# Exploring a minibinder's interface with a Bastillevirus DUF86 protein

The target, a DUF86 domain-containing protein from Bastillevirus: MRSLQEWADFFVEKQDAALNIVNDPDAEYTKKYLALGDIKACNILITHLDLILDTAKEDEYIDRVERLIERFQGNADINIRNAVSEFKRYGRPVYDVDTYEVIFDLGVVKLLKEILDDLGFRKLFSEIIDK

The starting binder, 69 residues long: MSKISPELLKKLLELIEEYEKWIKKNGPKNIDNYDVDSDDDDDDDDEKELKRAVFILRILRAAVKIFFN

Backbone model:
Amino acid sequence: MRSLQEWADFFVEKQDAALNIVNDPDAEYTKKYLALGDIKACNILITHLDLILDTAKEDEYIDRVERLIERFQGNADINIRNAVSEFKRYGRPVYDVDTYEVIFDLGVVKLLKEILDDLGFRKLFSEIIDK
Amino acid sequence: MSKISPELLKKLLELIEEYEKWIKKNGPKNIDNYDVDSDDDDDDDDEKELKRAVFILRILRAAVKIFFN
């Protein structure tokens, strides 16, 4: 279970590890591509978590994270739906939707849901103590 | 929970299925070792499209394993 600050610190470490893969001359091309996605997803998460930490009170963290989940889940849903629809319409791969965007949207949503679980446990614990 | 929405998984699998169908129809019978990393300037537009499609399929399959396992 991590605090919001501990999550932000974790993403900095994760971004550093992914950068090492990108810079490794022996890493497979597919591995480097996925690591680039991880770097971008981590940067997005760090930016938004720092903003929440700077501008929100602790009792607002859950709502702020829920709104981010809705945003990135919606982006992923729209991009996948458009890619499927255009593929079916033209009968061939259509590259108007960046597959890279879908991948880091999904990664961001997954990690935000883990953060939300941790924030929920921390809120419940706090309510037990303050009762 | 920590899991991504089942609706998103279903939609991602639909996209993967479209890539698989197209590649089966238009590409080599065995793509497991198909070289998508070579950039041969002699490749025509159809070969470039196939290389990109196989690359994207592999990336989407990896995403399913990472994010939905």

The site is mostly helical. Binder helix 1 follows the target from Q73 past D77, I80, V84 and F87 to the loop around P93. Binder helix 2 meets target Y29, Y33 and the stretch from T99 to K110. All structures and binding effects described here are computed, not measured.

## Variant 1

Q: Binder L15 rests on target A83 and V84, while F68 grazes target L106. What does L15I/F68L do?

A: The modelled interaction gets weaker, and the starting design stays. No reliable pose emerges, so contacts cannot explain the loss. Isoleucine's branch near the backbone may fit poorly at position 15.

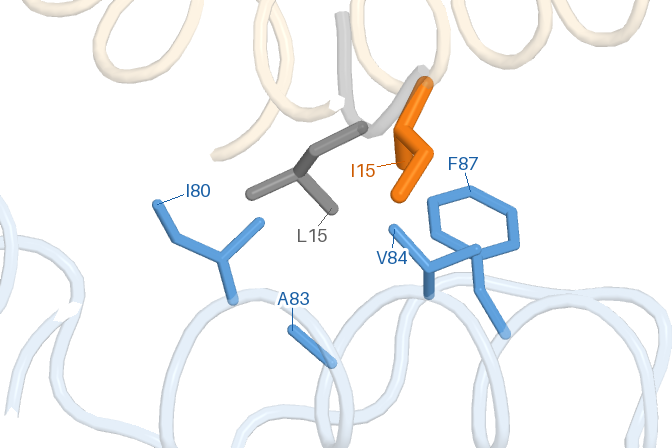
L15I overlaid on the earlier pose near target A83 and V84, with the old side chain gray, the new one orange and target residues blue. Only one of the repeated predictions is pictured each time, with dashes for its possible hydrogen bonds; some don't hold up in repeat predictions, and the text doesn't count them.

## Variant 2

Q: Binder F67 lies against target I103, L106, G107 and K110. How does changing it along with L15, in L15F/F67L, fare?

A: It comes out behind in the prediction, with no dependable placement. A ring might crowd position 15, or leucine might cover less of the surface around target G107.

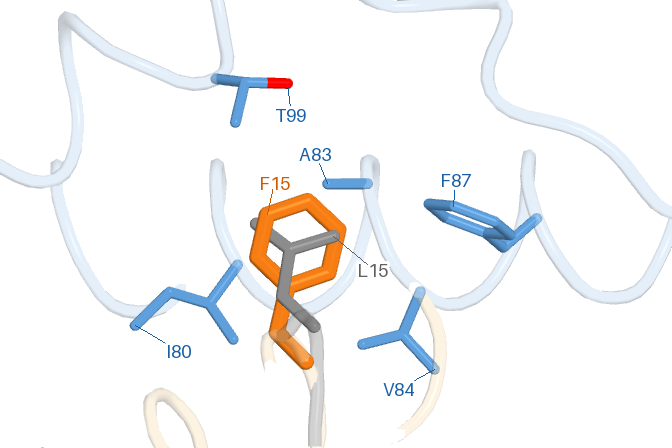
L15F beside target I80, A83, V84 and F87.

## Variant 3

Q: Binder L12 lightly touches target I80 and L106. What about L12E/L15F?

A: This is a far poorer predicted binder, and its pose is uncertain. It shares L15F with variant 2, so the steeper drop hints that a charge suits position 12's nonpolar surroundings badly.

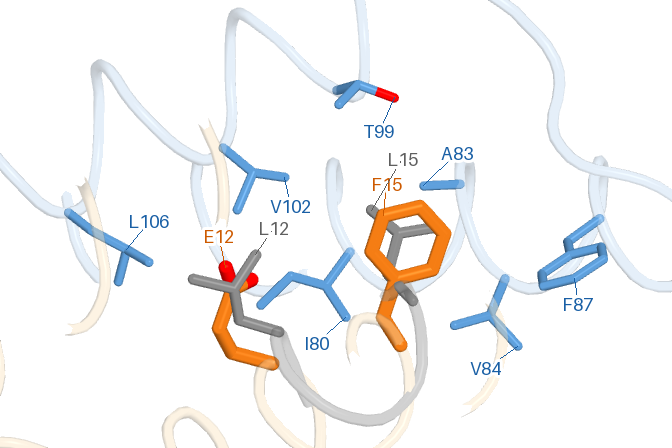
L12E/L15F among target I80, A83, V84 and L106.

## Variant 4

Q: Binder E49 sits against target P93. What happens when it changes together with F67, in E49I/F67Y?

A: Predicted binding is about level, and the starting design is kept. I49 only brushes target R92 and P93. Y67 retains target L106, G107 and K110, suggesting that either aromatic ring can cover the space left by glycine's missing side chain.

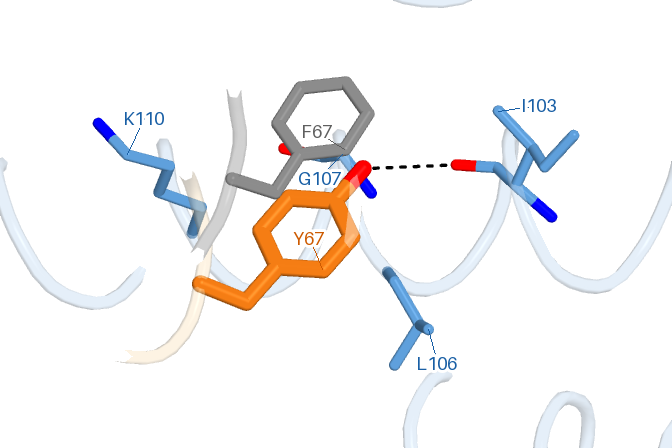
F67Y with target I103, L106, G107 and K110.

## Variant 5

Q: Binder S2 skims target K113, E114 and D117, A53 skims target P93, and L60 rests on target T99. What follows from S2Q/A53K/L60P/F67V?

A: The set is predicted to diminish binding sharply, leaving no trustworthy pose. Proline may disrupt helix 2, and valine lacks F67's broad surface, but neither effect is isolated.

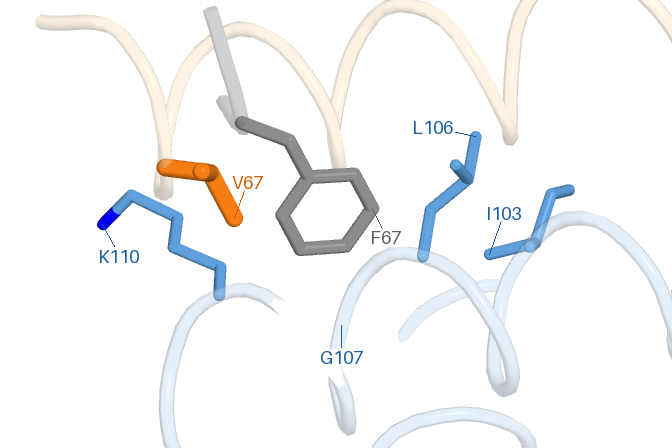
F67V superimposed on the earlier pose near target L106, G107 and K110.

## Variant 6

Q: How does L15I/A53V do, altering the binder beside target A83, V84 and P93?

A: It falls far behind in the prediction and cannot be placed reliably. Both new residues branch at the beta carbon, which helices tend to disfavor. Comparison with variant 1 suggests that A53V is a costlier partner for L15I than F68L is.

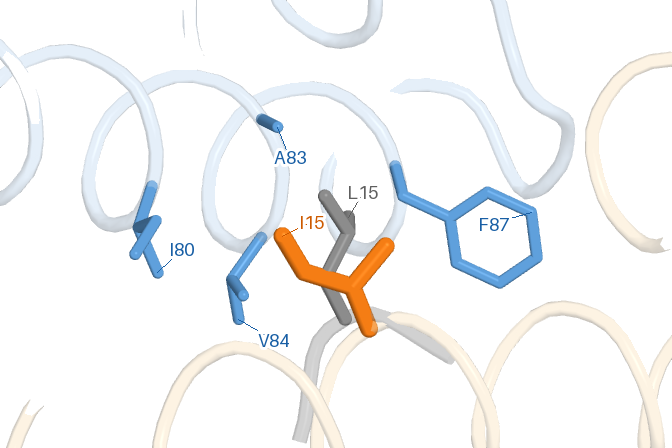
L15I facing target I80, A83, V84 and F87.

## Variant 7

Q: Binder L8 meets target Q73, A76 and D77, while E18 and Y19 flank target F87. What is the effect of L8N/E18Q/Y19E/L60F?

A: The modelled interaction becomes much weaker, with no clear pose. Polar side chains at positions 8 and 19 plausibly remove hydrophobic packing at two points along helix 1.

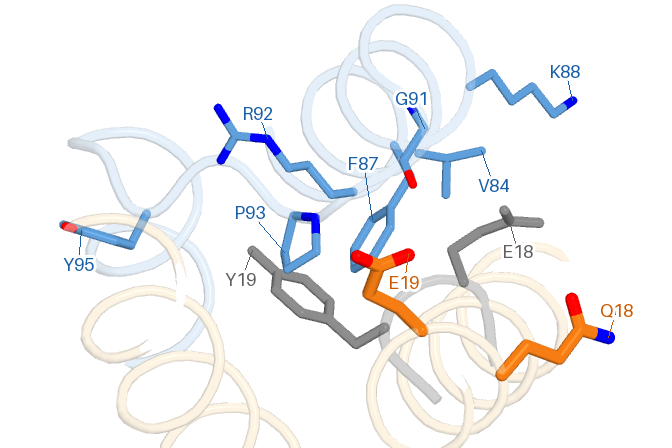
E18Q/Y19E around target F87, K88 and P93.

## Variant 8

Q: Binder F55 leans on target Y29 and Y33. What comes of L8I/A53L/F55L/L60M, which keeps all four positions nonpolar?

A: The result is a poorer predicted binder whose contacts are unresolved. Side-chain shape may matter here as well as hydrophobicity.

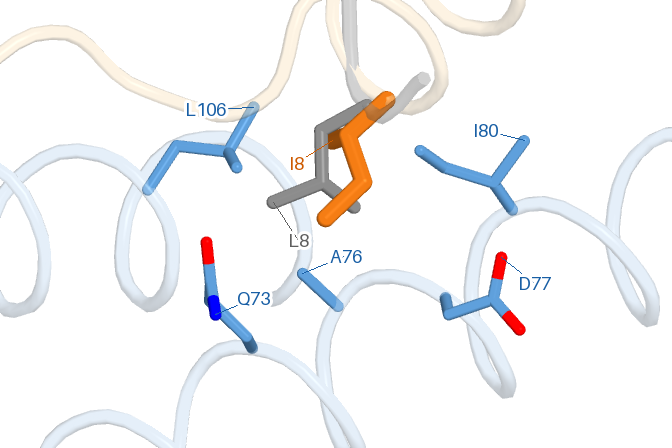
L8I near target Q73, A76 and D77.

## Variant 9

Q: Binder W22 covers target F87, R92 and P93 and hydrogen-bonds to the target's G91 backbone. How does W22V/F55V compare?

A: It is predicted to diminish binding. No firm pose is available, but two small valines probably cannot reach the surfaces that the rings cover.

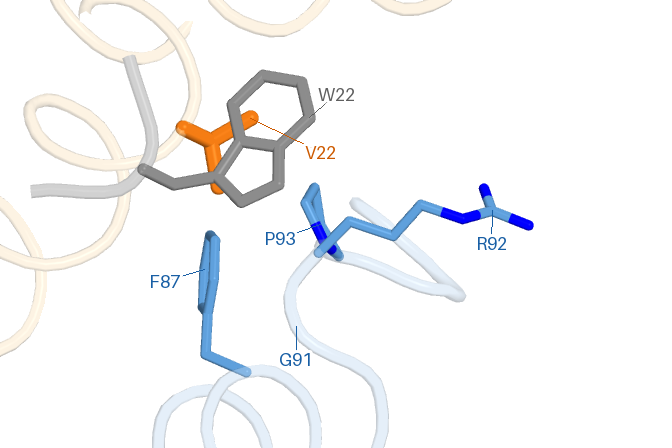
W22V beside target F87, G91, R92 and P93.

## Variant 10

Q: What does E18V/W22N/E49V/F67E do to a binder that uses these positions to touch target F87, K88, P93 and L106?

A: The modelled interaction weakens, and the arrangement is uncertain. Exchanging two aromatic residues for polar ones is a possible cause, though the valines may contribute.

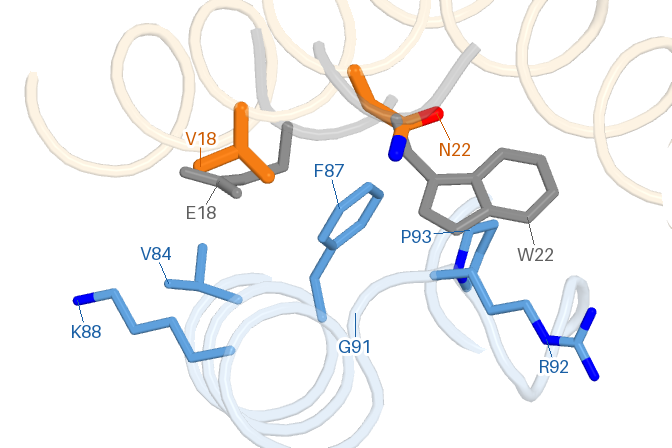
E18V/W22N with target F87, K88, R92 and P93.

## Variant 11

Q: Binder L15 contacts target A83 and V84, and L60 contacts target T99. Where does L15M/L60F land?

A: Behind the starting design in the prediction, without a settled pose. Isoleucine, phenylalanine and methionine at position 15 all accompany losses, so leucine may fit best, although none is tested alone.

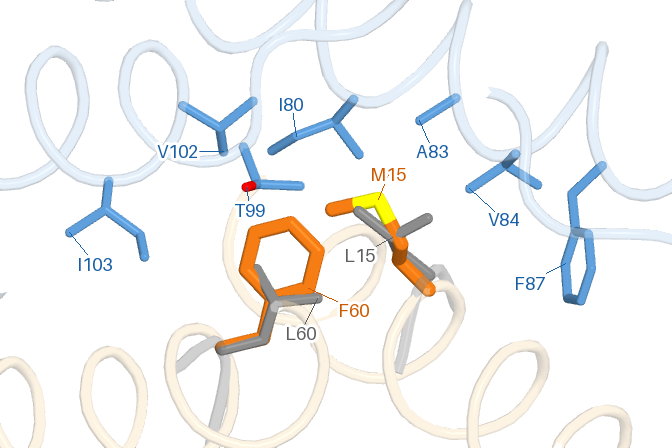
L15M/L60F near target A83, V84, T99 and V102.

## Variant 12

Q: Binder I59 nestles among target T30, Y33, L34 and I103. What if it changes along with W22, in W22Q/I59V?

A: Predicted binding drops, and no reliable contacts can be read. Both replacements are smaller and may leave gaps at the interface.

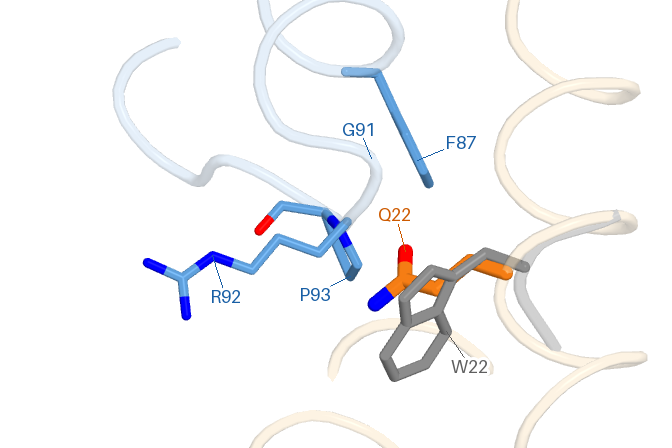
W22Q laid onto the earlier pose beside target F87, R92 and P93.

## Variant 13

Q: Binder S2 and L12 make only glancing contacts, including target K113 and L106 respectively. What does S2A/L12F change?

A: The prediction is essentially unchanged, so the starting design remains the best design so far. A2 grazes target K110, and F12 settles against target V102 and L106. Position 12 seems to have room for a ring, with no evident benefit in this pairing.

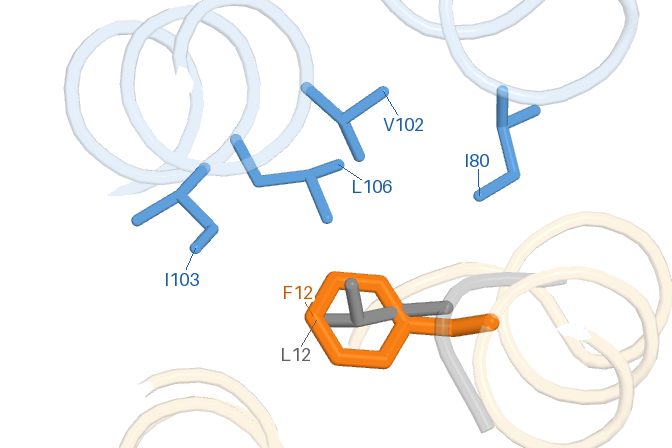
L12F among target I80, V102, I103 and L106.

## Variant 14

Q: Binder S5 brushes target Q73 and K113. Binder K11 touches target I80 and forms a salt bridge with D77, close to the target's positive R81. How does S5E/K11S fare?

A: The modelled interaction gets much stronger, and both replacements are carried forward. E5 forms a salt bridge with target K113. S11 hydrogen-bonds to target D77 and still touches I80. The likely gain is a new charge pair plus relief of repulsion from target R81, though their shares cannot be separated. Elsewhere, binder S2 gains a hydrogen bond to target Q73, while binder K3 and W22 lose theirs.

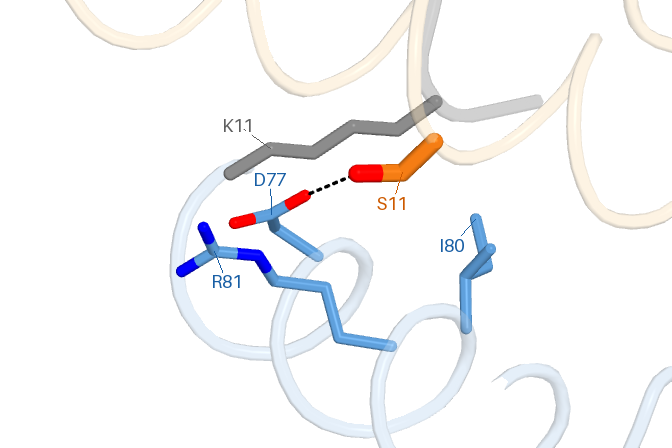
K11S beside target D77, I80 and R81.

## Variant 15

Q: Binder D37 touches target Y29, A63 grazes target I103 and L106, and binder N33 and V64 have no lasting target contact. What does N33G/D37F/A63I/V64K bring?

A: It is predicted to boost binding and becomes the best design so far. F37 rests on target Y29, and I63 reaches target V102 and I103. An aromatic partner for the tyrosine and fuller hydrophobic packing may explain the gain. G33 and K64 make no steady contact but could act indirectly. Binder R58 now meets target Y29 too, and F55 adds a backbone hydrogen bond to it.

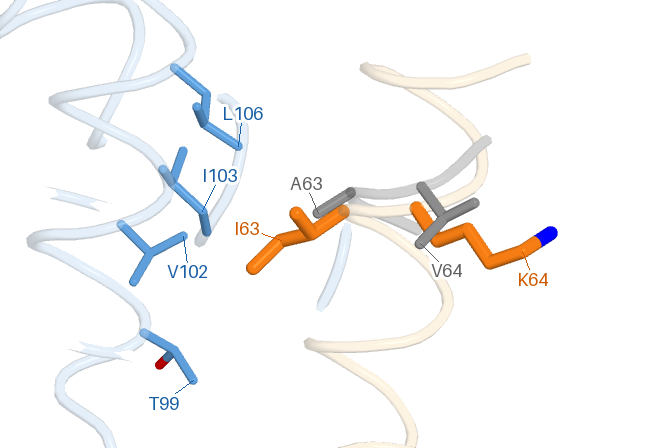
A63I/V64K near target T99, V102, I103 and L106.

## Variant 16

Q: In this updated design, binder I4 lies on target E70, Q73 and G74, and I66 on target L34. What about I4K/I66T?

A: Predicted binding holds about steady, and the pair is not adopted. K4 only skims target E70 and Q73, while T66 keeps target L34. Close packing at position 4 appears dispensable.

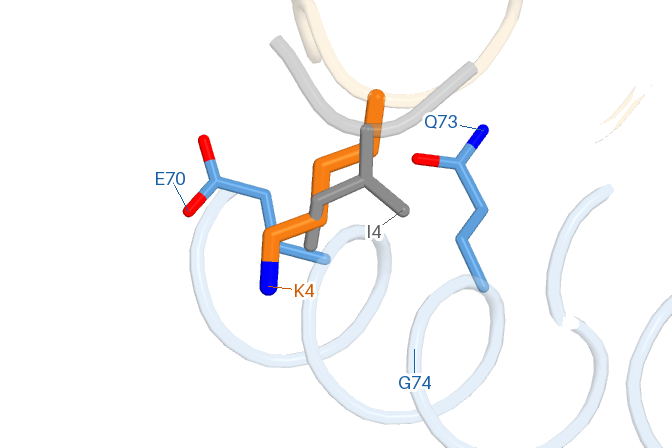
I4K with target E70, Q73 and G74.

## Variant 17

Q: Binder F55 engages target Y29 and Y33, and I63 engages target V102 and I103. What results from F55P/I63M?

A: A much poorer predicted binder. P55 has no stable target contact, and M63 shifts to target L106. Losing the ring and the hydrogen bond to target Y29 probably hurts, and proline may also distort helix 2.

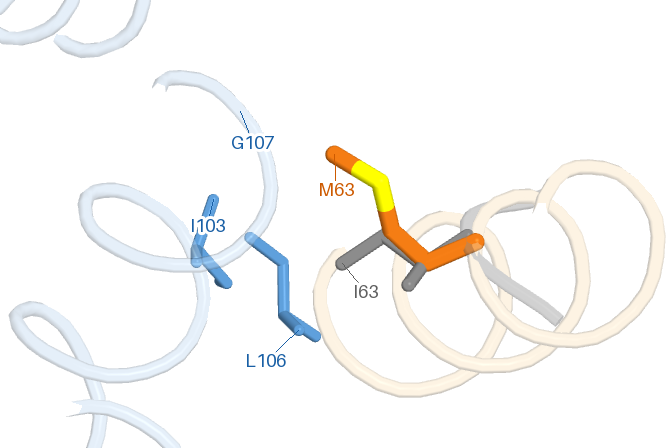
I63M near target I103, L106 and G107, with the old binder laid onto the new pose.

## Variant 18

Q: Binder E14 and E49 form salt bridges with target K88 and R92 respectively, and A62 skims target T30 and L34. How does changing these and F55, in E14D/E49D/F55L/A62P, turn out?

A: It comes out far behind in the prediction. D14 loses its bridge, while D49 keeps its own but leaves target P93. L55 still touches target Y29 but loses the hydrogen bond and target Y33. P62 grazes target L34. Shorter reach and another proline within a helix could both contribute.

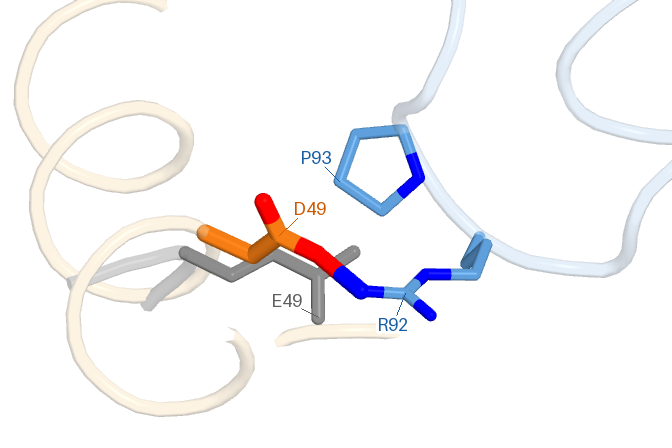
E49D beside target R92 and P93.

## Variant 19

Q: Binder S11 hydrogen-bonds to target D77, and I4 spans target E70, Q73 and G74. Binder E7 and V54 brush target D77 and Y29 respectively. What does I4L/E7Q/S11E/V54L do?

A: The modelled interaction gets weaker, so the replacements are dropped. E11 loses the hydrogen bond and brings a negative charge near target D77, a plausible penalty. L4 retains only target Q73, Q7 stays peripheral, and L54 has no steady contact. Target Y29 also loses its hydrogen bond with binder F55 and its contact with binder R58.

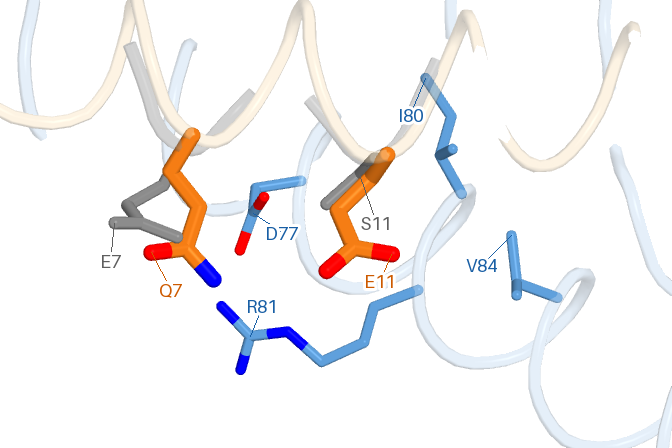
E7Q/S11E near target D77, I80, R81 and V84.

## What the target wants

Variant 15 is the overall best. It carries S5E/K11S/N33G/D37F/A63I/V64K and is a far better predicted binder than the start.

Its sequence: MSKIEPELLKSLLELIEEYEKWIKKNGPKNIDGYDVFSDDDDDDDDEKELKRAVFILRILRAIKKIFFN

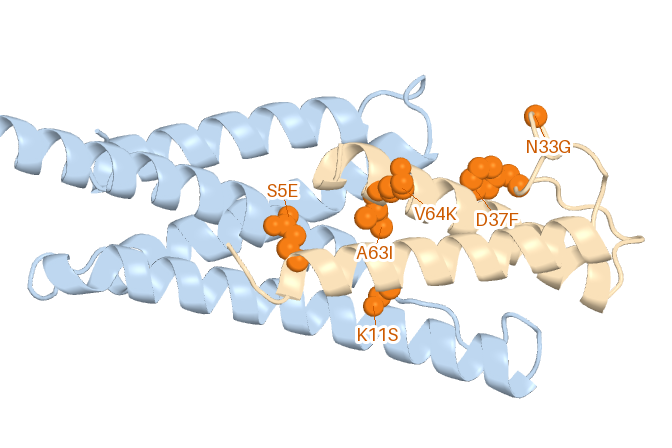
The final complex, with the target pale blue, the binder pale orange and side chains that differ from the start as orange spheres.

The predictions favor a hydrophobic face spread over two helices, although every variant combines replacements, so individual preferences are inferred. On helix 1, they favor leucines at 8 and 15, a nonpolar residue at 12, and aromatic Y19 and W22 against target F87 and P93. Rings at binder positions 37 and 55 suit target Y29. Further along helix 2, isoleucines suit 59 and 63, and phenylalanine or tyrosine suits 67.

Around this face, the predictions favor glutamates at binder positions 5, 14 and 49, opposite target K113, K88 and R92, though 49 appears more tolerant. Position 11 seems best served by a small, neutral hydrogen-bonding residue between the target's oppositely charged D77 and R81. The predictions disfavor charge at binder positions 11 and 12, reshaping L15, shrinking the aromatic contacts and placing proline within helix 2.